# Minibinder design against phosphatase YkrA

The target is phosphatase YkrA from Erysipelotrichaceae.

Target sequence: MKKAYFFDMDGTLYSHRFHEVPPNTLKALYQLKEQGHLVCLATSRTAQELAHLEKEVRTFPFDYRIIDGGAVVLDRNGKCVKKTAIAPHISDRIASWCRRTGTPWRYACEDGMWWDIEGSQKEHDILFSLYLAVPEKKAYEQDEIVNAIVFTKNREAIAPLIQDCSVIWYGSCVEIRAGGVDKAHAIRQICEKEHIAWRCCFGDGSNDIQMIEEADLGIAMGNAAQALCKAADRVIGTVDEDGIWNYMQESMEGE

Starting binder: MSFEEELYEVFHSYGLFRDYERFEAFMEELEKFFGGLDVESLEERSEELEKAFVKIFRKFRGGVSEEVAKQFFGIFLKKLRKHLAE

The predicted pose of the binder on its target:
């Protein structure tokens, strides 16, 4: 029976403490491949953000890479098999609103990310915590975008502009993707295409709740948000303490 | 791939140094403080070197906090240590 494993990157595979995917975590991924399972990435990172990872991680043979929060799916050869951009009229009105109100916002394209209106130090720190990025300024000129972050607390003002979008609120900003885009949706499409009867998903953030709930085995990292821990079937060790590796060794021994 | 090329690819992946000329200017500033160091010197002078790196980094990207700049120092130092150990 063909099984599939989907892993979030930041806080699940990638340790922000050590600035790496720990060697034992990578070893666990290879063990799953050796057992004949599909091993897939499910991340909010863009393709560019994957490029700063160490060679050993960049060359790992993921069967699918779900990136940009589900807006882009790459196959095992790195070929884009799905891209869902924000509708141009929506992107244009977000930009117009931000420019008129002086609201900082960052947009992401297939080839990079930029500030249209650059944030202050605080907004840079928030963006770095979400995407590990310090983008430069480049004015939005009707670029095809897959993701936007708008730094506003004014939900009433922006909500009409983005009501058809997939959104995540972070208190002082909103993350915007095309409607229907999320990791769980992309996972379902891959599992249907590959005829997967059983899947396991690993995550740590609140944005992982849907993919964890829909998995046959949903696993929260020990460093996960409380809401994710409550939604998961299992909570394991932290990313910094070889949680995935230790779980895999215990599972093999207990069988 | 050279140390400078590897470092450029890493920093560029974070959105830094839109073109290589800006990266070269950044590296020229870093060379003033990091040129000729060995692994032992890096460990002994860690706080001094962090302060220098943070100042230079924020000169090229003034919109980021000291805390973010320190994280880039960690990334830089890891690559530099590996380079010097070879």
């Amino acid at each position: 029976m063909k099984k599939a494993y989907f892993f979030d990157m930041d806080g699940t595979l990638y340790s922000h403490r050590f600035h790496e995917v720990p060697p034992n975590t990578l070893k666990a991924l290879y063990q799953l491949k050796e057992q004949g399972h599909l091993v897939c990435l499910a991340t909010s990172r863009t393709a560019q953000e994957l490029a700063h990872l160490e060679k050993e991680v960049r060359t790992f043979p993921f069967d699918y890479r779900i990136i940009d929060g589900g807006a882009v799916v790459l196959d095992r050869n790195g070929k884009c098999v799905k891209k869902t951009a924000i509708a141009p009229h929506i992107s244009d009105r977000i930009a117009s609103w931000c420019r008129r109100t002086g609201t900082p916002w960052r947009y992401a394209c297939e080839d990079g990310m930029w500030w249209d209106i650059e944030g202050s130090q605080k907004e840079h720190d928030i963006l770095f915590s979400l995407y590990l990025a310090v983008p430069e300024k480049k004015a939005y000129e009707q670029d095809e975008i897959v993701n936007a972050i708008v730094f506003t607390k004014n939900r009433e003002a922006i909500a009409p502009l983005i009501q058809d979008c997939s959104v995540i609120w972070y208190g002082s900003c909103v993350e915007i993707r095309a409607g229907g885009v999320d990791k769980a949706h992309a996972i379902r499409q891959i599992c249907e295409k590959e005829h997967i009867a059983w899947r396991c998903c690993f995550g740590d953030g609140s944005n992982d709740i849907q993919m964890i709930e829909e998995a046959d085995l949903g696993i929260a990292m020990g460093n996960a948000a409380q809401a994710l821990c409550k939604a998961a079937d299992r909570v394991i060790g932290t990313v910094d303490e070889d949680g995935i590796w230790n779980y895999m060794q215990e599972s093999m021994e207990g069988e | 791939m050279s140390f400078e090329e590897e470092l450029y690819e890493v920093f560029h992946s974070y959105g830094l140094f839109r073109d290589y000329e800006r990266f070269e200017a950044f590296m020229e500033e870093l060379e003033k403080f990091f040129g000729g160091l060995d692994v032992e010197s890096l460990e002994e002078r860690s706080e001094e070197l962090e302060k220098a790196f943070v100042k230079i980094f924020r000169k090229f990207r003034g919109g980021v906090s000291e805390e973010v700049a320190k994280q880039f120092f960690g990334i830089f130092l890891k690559k530099l240590r590996k380079h010097l150990a070879e």

All structures and binding outcomes described here are computed predictions, not measurements.

Step 1. Y14W+E24K+K78R is expected to help, and replaces the starting binder as the reference, the design to beat. In helix 1, Trp14 keeps tyrosine's packing against target His52, Phe128 and Leu132 and its backbone hydrogen bond with Val134. The larger ring also reaches target Tyr131 and hydrogen-bonds to His52. In helix 4, Arg78 retains the salt bridges to target Glu20 and Glu54 and adds packing against both and His19, while binder residue 24 stays off the interface. The pose shifts too, so no single swap can take the credit.

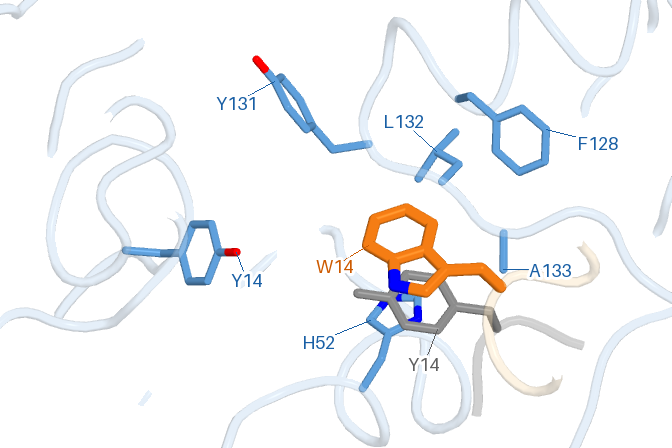
Binder swap Y14W among target Tyr14, His52, Phe128, Tyr131 and Leu132, with the old side chain gray, the new one orange and target residues blue. The close-ups each come from a single predicted structure, whose polar contacts are dashed; the discussion ignores those that don't recur across predictions.

Step 2. With F72M, computed binding goes down, and the swap is dropped. Phe72 in binder helix 4 rests against target Phe128, which methionine only grazes, and binder Val64 loses its hold on the same ring. A flexible chain probably cannot replace the broad contact between two aromatic rings.

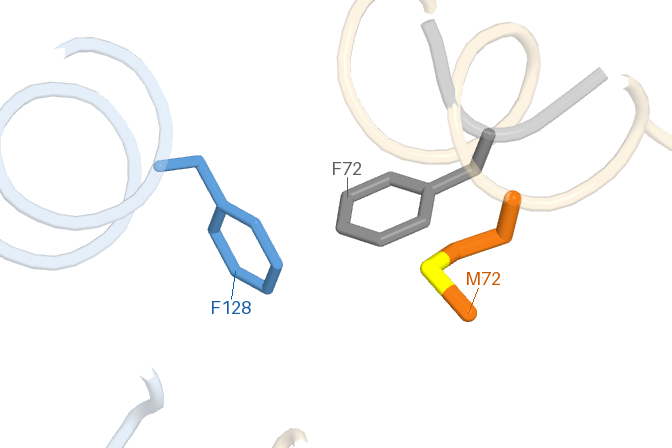
Binder swap F72M beside target Phe128.

Step 3. Q71M is favored by the calculation and joins the reference. Gln71 in binder helix 4 lies against target Tyr131, whereas methionine spans both Tyr131 and Phe128. A nonpolar, adaptable side chain plausibly suits this aromatic pair better than an amide does.

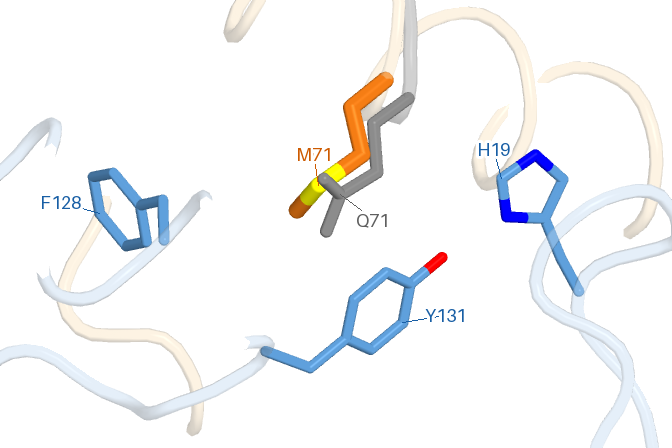
Binder swap Q71M with target His19, Phe128 and Tyr131.

Step 4. I56V leaves computed binding about level, and the reference keeps Ile56. Neither side chain at this helix 3 position makes lasting contact with the target, which may be why removing a methyl group matters little.

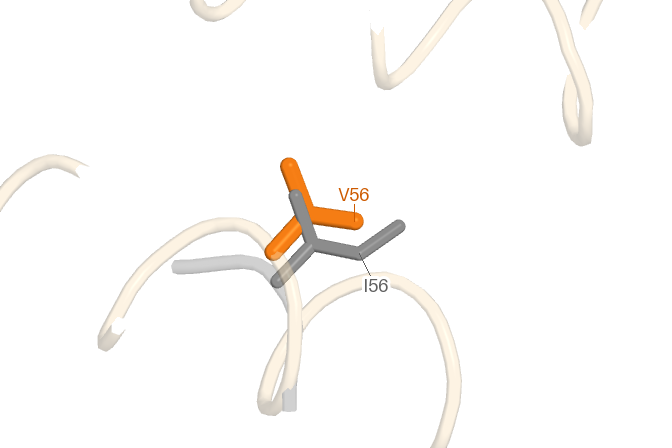
Binder swap I56V, with no target residue near enough to draw.

Step 5. Y8H+G63D+V64Y is inferior by the score and is set aside. In the binder loop before helix 4, Tyr64 keeps valine's contact with target Phe128 and hydrogen-bonds to His124, while the Asp63 backbone bonds to target Gln121. However, binder Arg61 and Ser65 lose their hydrogen bonds to target His124 and Asp125, respectively, so the new bonds may not repay the old. Binder residue 8 has no stable contact in either form.

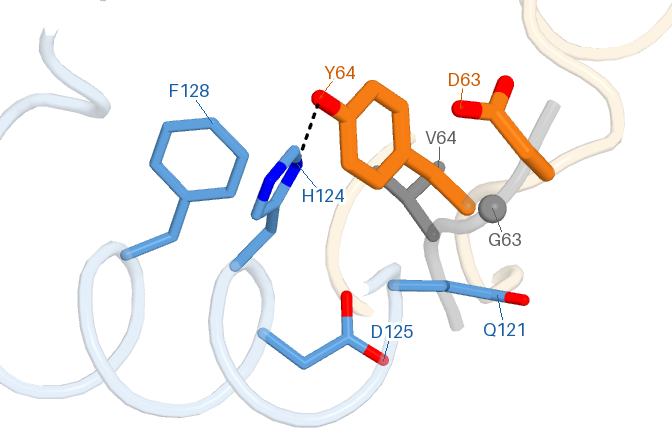
Binder swaps G63D+V64Y near target Gln121, His124, Asp125 and Phe128.

Step 6. W14F+M71K is expected to hurt, so the reference stands. Binder Phe14 lacks tryptophan's ring NH, and gives up both the hydrogen bond to target His52 and the packing against Leu132. Binder Lys71 still meets target Tyr131 but trades Phe128 for Ser129. Both swaps thin the cover over this hydrophobic patch, and either could be responsible.

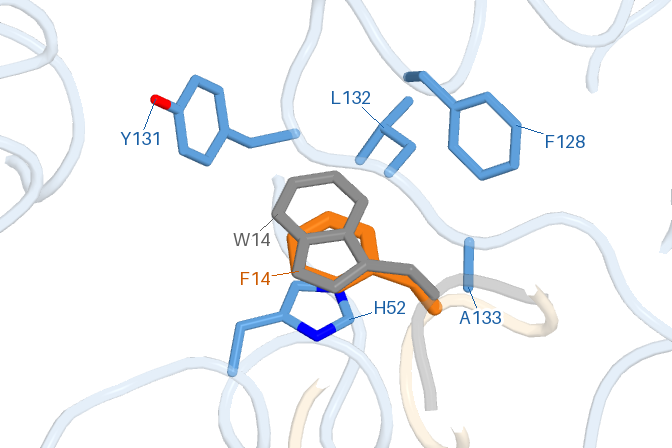
Binder swap W14F with target His52, Phe128, Tyr131 and Leu132.

Step 7. The calculation disfavors S13T+M71W, and neither swap is kept. Thr13 in binder helix 1 adds target Ala51 to serine's contact with His52. Binder Trp71 stays on target Tyr131 but leaves Phe128 for His19. Like glutamine and lysine here, it fails to bridge Phe128 and Tyr131, a possible cause that cannot be separated from the threonine's effect.

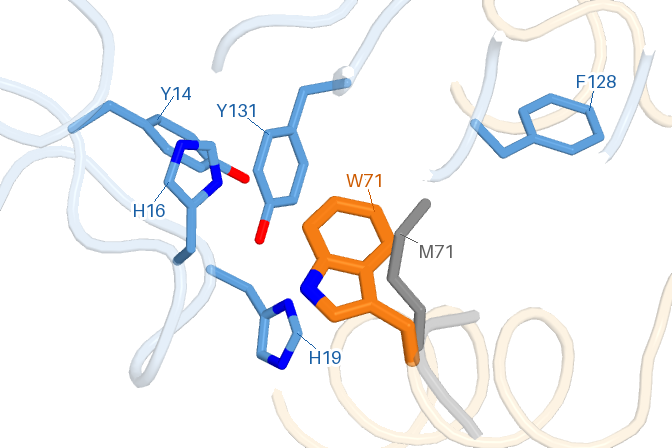
Binder swap M71W near target His19, Phe128 and Tyr131.

Step 8. R61E lowers computed binding and is discarded. Arg61 in binder helix 3 hydrogen-bonds to target His124, while glutamate finds no lasting partner. The lost bond is a likely cause, and a negative charge may also sit poorly near target Asp125.

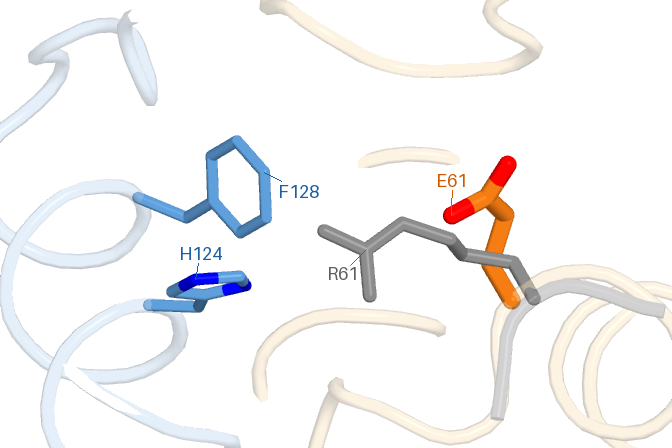
Binder swap R61E with target His124 and Phe128.

Step 9. F34A+V64Y roughly ties with the reference by the score and is not adopted. Binder residue 34, in helix 2, is off the interface. Binder Tyr64 keeps target Phe128 and adds hydrogen bonds to Gln121 and His124, but binder Arg61 again loses His124, so gains and losses may cancel. This suggests that tyrosine alone need not account for step 5.

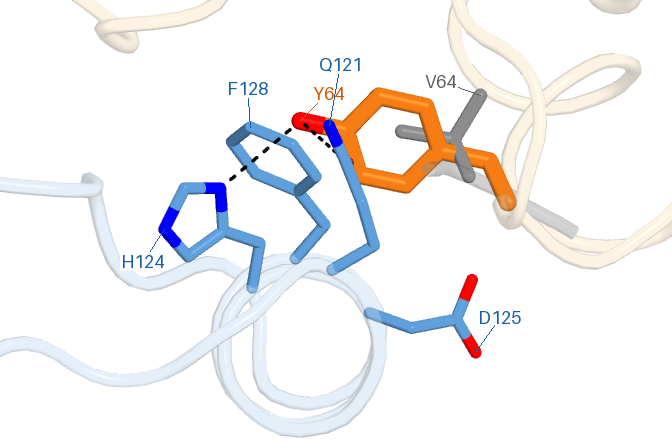
Binder swap V64Y among target Gln121, His124, Asp125 and Phe128.

Step 10. With S13N+W14K+I75V, computed binding falls sharply, and the reference is unchanged. Binder Asn13 and Val75 preserve the contacts with target His52 and His19, respectively. Binder Lys14 keeps the backbone bond to target Val134 and reaches Ala133 and the Tyr131 backbone, but all of tryptophan's ring packing disappears. That loss is the likeliest explanation, although the swap is not tested alone.

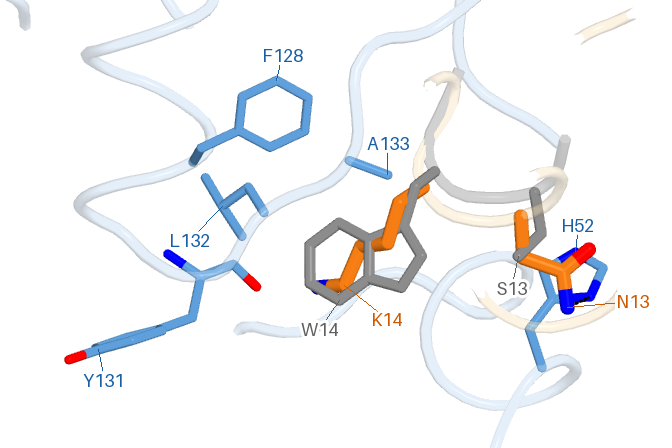
Binder swaps S13N+W14K with target His52, Phe128, Tyr131, Leu132 and Ala133.

Step 11. F72M, now in a binder carrying Met71, is strongly disfavored by the calculation and is dropped. Phenylalanine's contact with target Phe128 vanishes, and Met72 forms no steady replacement. As in step 2, binder Arg61, Val64 and Ser65 also lose interactions, suggesting that the ring helps seat that whole stretch against the target.

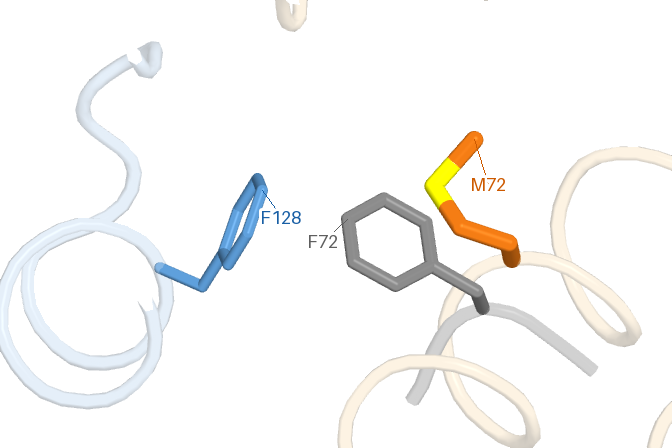
Binder swap F72M and target Phe128.

Step 12. R61A+F72K+I75F is far inferior by the score and is not carried forward. Binder Ala61 cannot make arginine's bond to target His124, and binder Lys72 still touches target Phe128 but offers a charged chain in place of a ring. Binder Phe75 adds a backbone bond to its existing partner, target His19, while binder Trp14 slips off target Tyr131 and Leu132. The result fits the earlier single swaps at 61 and 72, without showing which matters more.

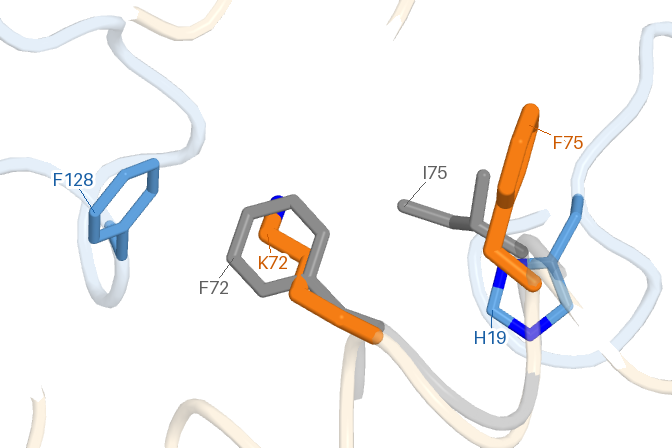
Binder swaps F72K+I75F beside target His19 and Phe128.

Step 13. R78N is expected to make little difference, and Arg78 stays. The shorter asparagine gives up the salt bridges to target Glu20 and Glu54 and merely brushes that region. Binder Lys82 switches its salt bridge from target Glu56 to Glu20, which may compensate.

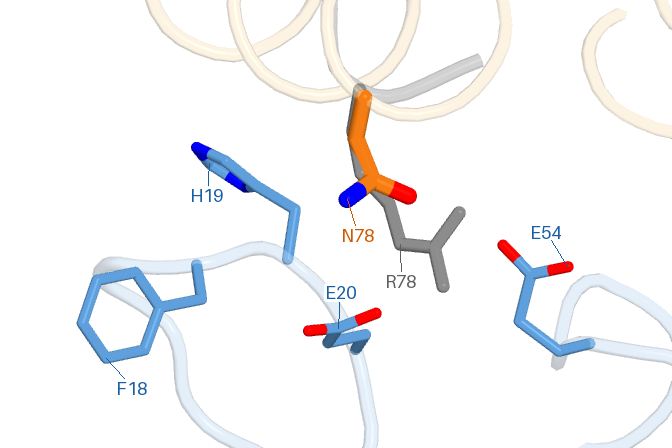
Binder swap R78N with target Phe18, His19, Glu20 and Glu54.

Step 14. G15Y sends computed binding steeply down and is rejected. Gly15, in the loop after binder helix 1, only skims target Val134, whereas tyrosine lies against Val134 and Pro135. Yet binder Trp14 loses its backbone bond to target Val134 and its contact with Leu132. Glycine's small size or backbone freedom probably allows the close approach its neighbor needs.

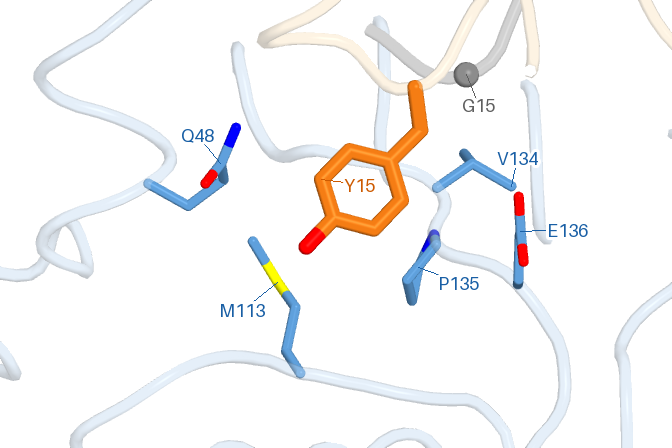
Binder swap G15Y near target Gln48, Val134, Pro135 and Glu136.

Step 15. With G63Q+K79M, computed binding goes up, and both swaps enter the reference. Where the loop glycine hardly reaches the target, binder Gln63 settles against target Gln121 and His124. In helix 4, Met79 gives up lysine's salt bridge to target Glu54, and binder Lys82 loses its bridge there too. The new loop packing is a plausible source of the gain, but the swaps are not tested separately.

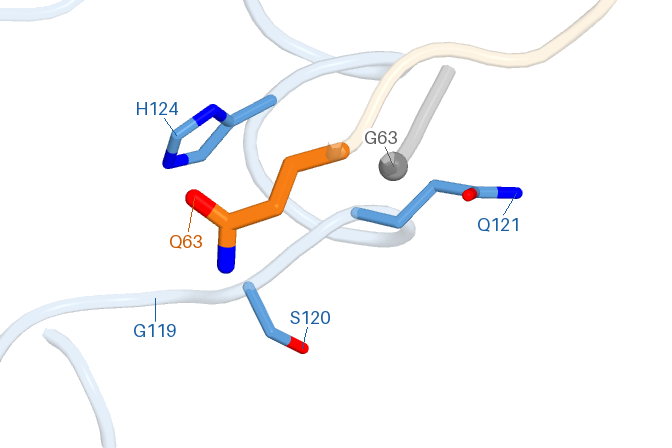
Binder swap G63Q with target Gly119, Ser120, Gln121 and His124.

Step 16. Q63D+V64Y+E67K is disfavored by the calculation, so the reference holds. Binder Asp63 keeps target Gln121 but lets go of His124, and binder residue 67 has no lasting contact either way. Binder Tyr64 again bonds to target His124 as binder Arg61 loses it, and binder Trp14 loses its bond to target His52. Steps 5 and 16 share Asp63, which the neutral step 9 lacks, hinting that an acid is unwelcome near target Asp125.

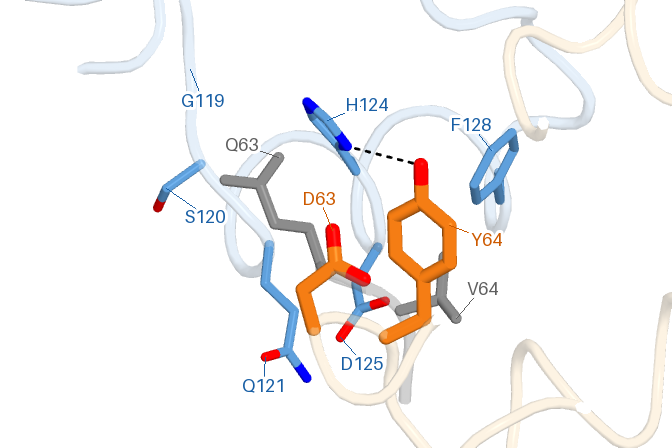
Binder swaps Q63D+V64Y near target Gln121, His124, Asp125 and Phe128.

Step 17. L16Y+R18H+Q63K is expected to hurt badly and is left out. In the loop after binder helix 1, Tyr16 loses leucine's contact with target Phe128, although His18 adds a hydrogen bond to target Glu136. Binder Lys63 scarcely reaches target Gln121 and leaves His124. Binder Arg61 and Val64 also come away from target Phe128, so the drop may reflect poorer packing around that ring and at binder position 63.

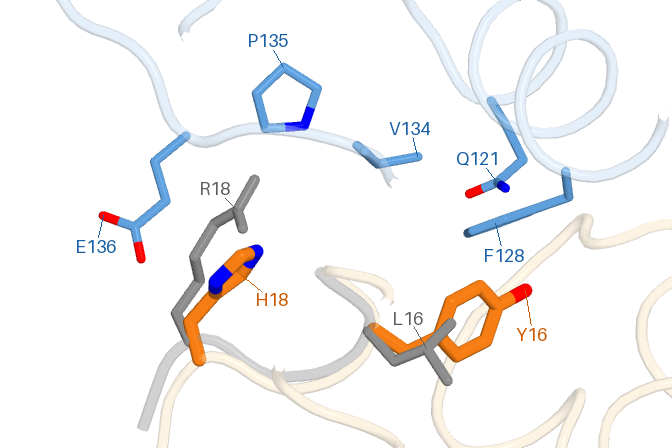
Binder swaps L16Y+R18H with target Phe128, Val134, Pro135 and Glu136.

The best design overall is the reference from step 15, carrying Y14W+E24K+G63Q+Q71M+K78R+K79M. It is far superior to the starting binder by the score, and its interface is predicted with confidence.

Final binder: MSFEEELYEVFHSWGLFRDYERFKAFMEELEKFFGGLDVESLEERSEELEKAFVKIFRKFRGQVSEEVAKMFFGIFLRMLRKHLAE

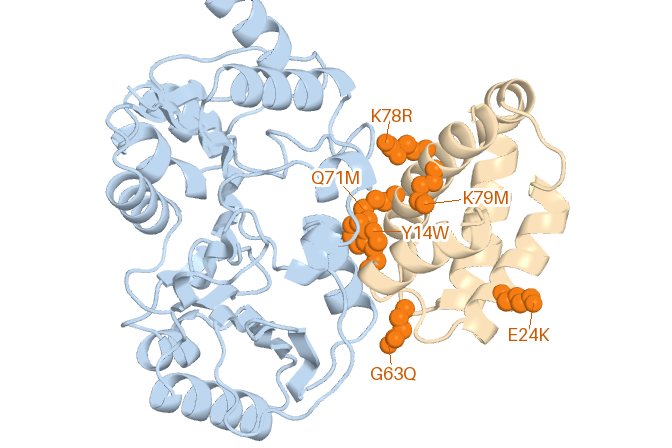
The whole final complex, with the target pale blue, the binder pale orange and side chains that differ from the start as orange spheres.

The predictions favor a binder that surrounds target Phe128 and its neighbors with nonpolar side chains. On the binder, that means tryptophan at 14, reaching from target His52 to Tyr131 and Leu132; phenylalanine at 72; and a flexible methionine at 71 that bridges target Phe128 and Tyr131. Binder Leu16, Val64 and Val68 complete the cluster, and Gly15 appears to leave room for the backbone bond to target Val134.

Around this core, the predictions favor binder Arg61 bonding to target His124 and, less certainly, a neutral glutamine at 63 against target Gln121 and His124. Salt bridges to target Glu20 and Glu54 seem more negotiable. The swaps to avoid on their own evidence are F72M, R61E and G15Y, while combined swaps also caution against a smaller or charged residue at binder position 14, a charge at 63, and lysine or tryptophan at 71. Added contacts tend not to raise computed binding when they displace the interactions of binder Trp14 or Arg61.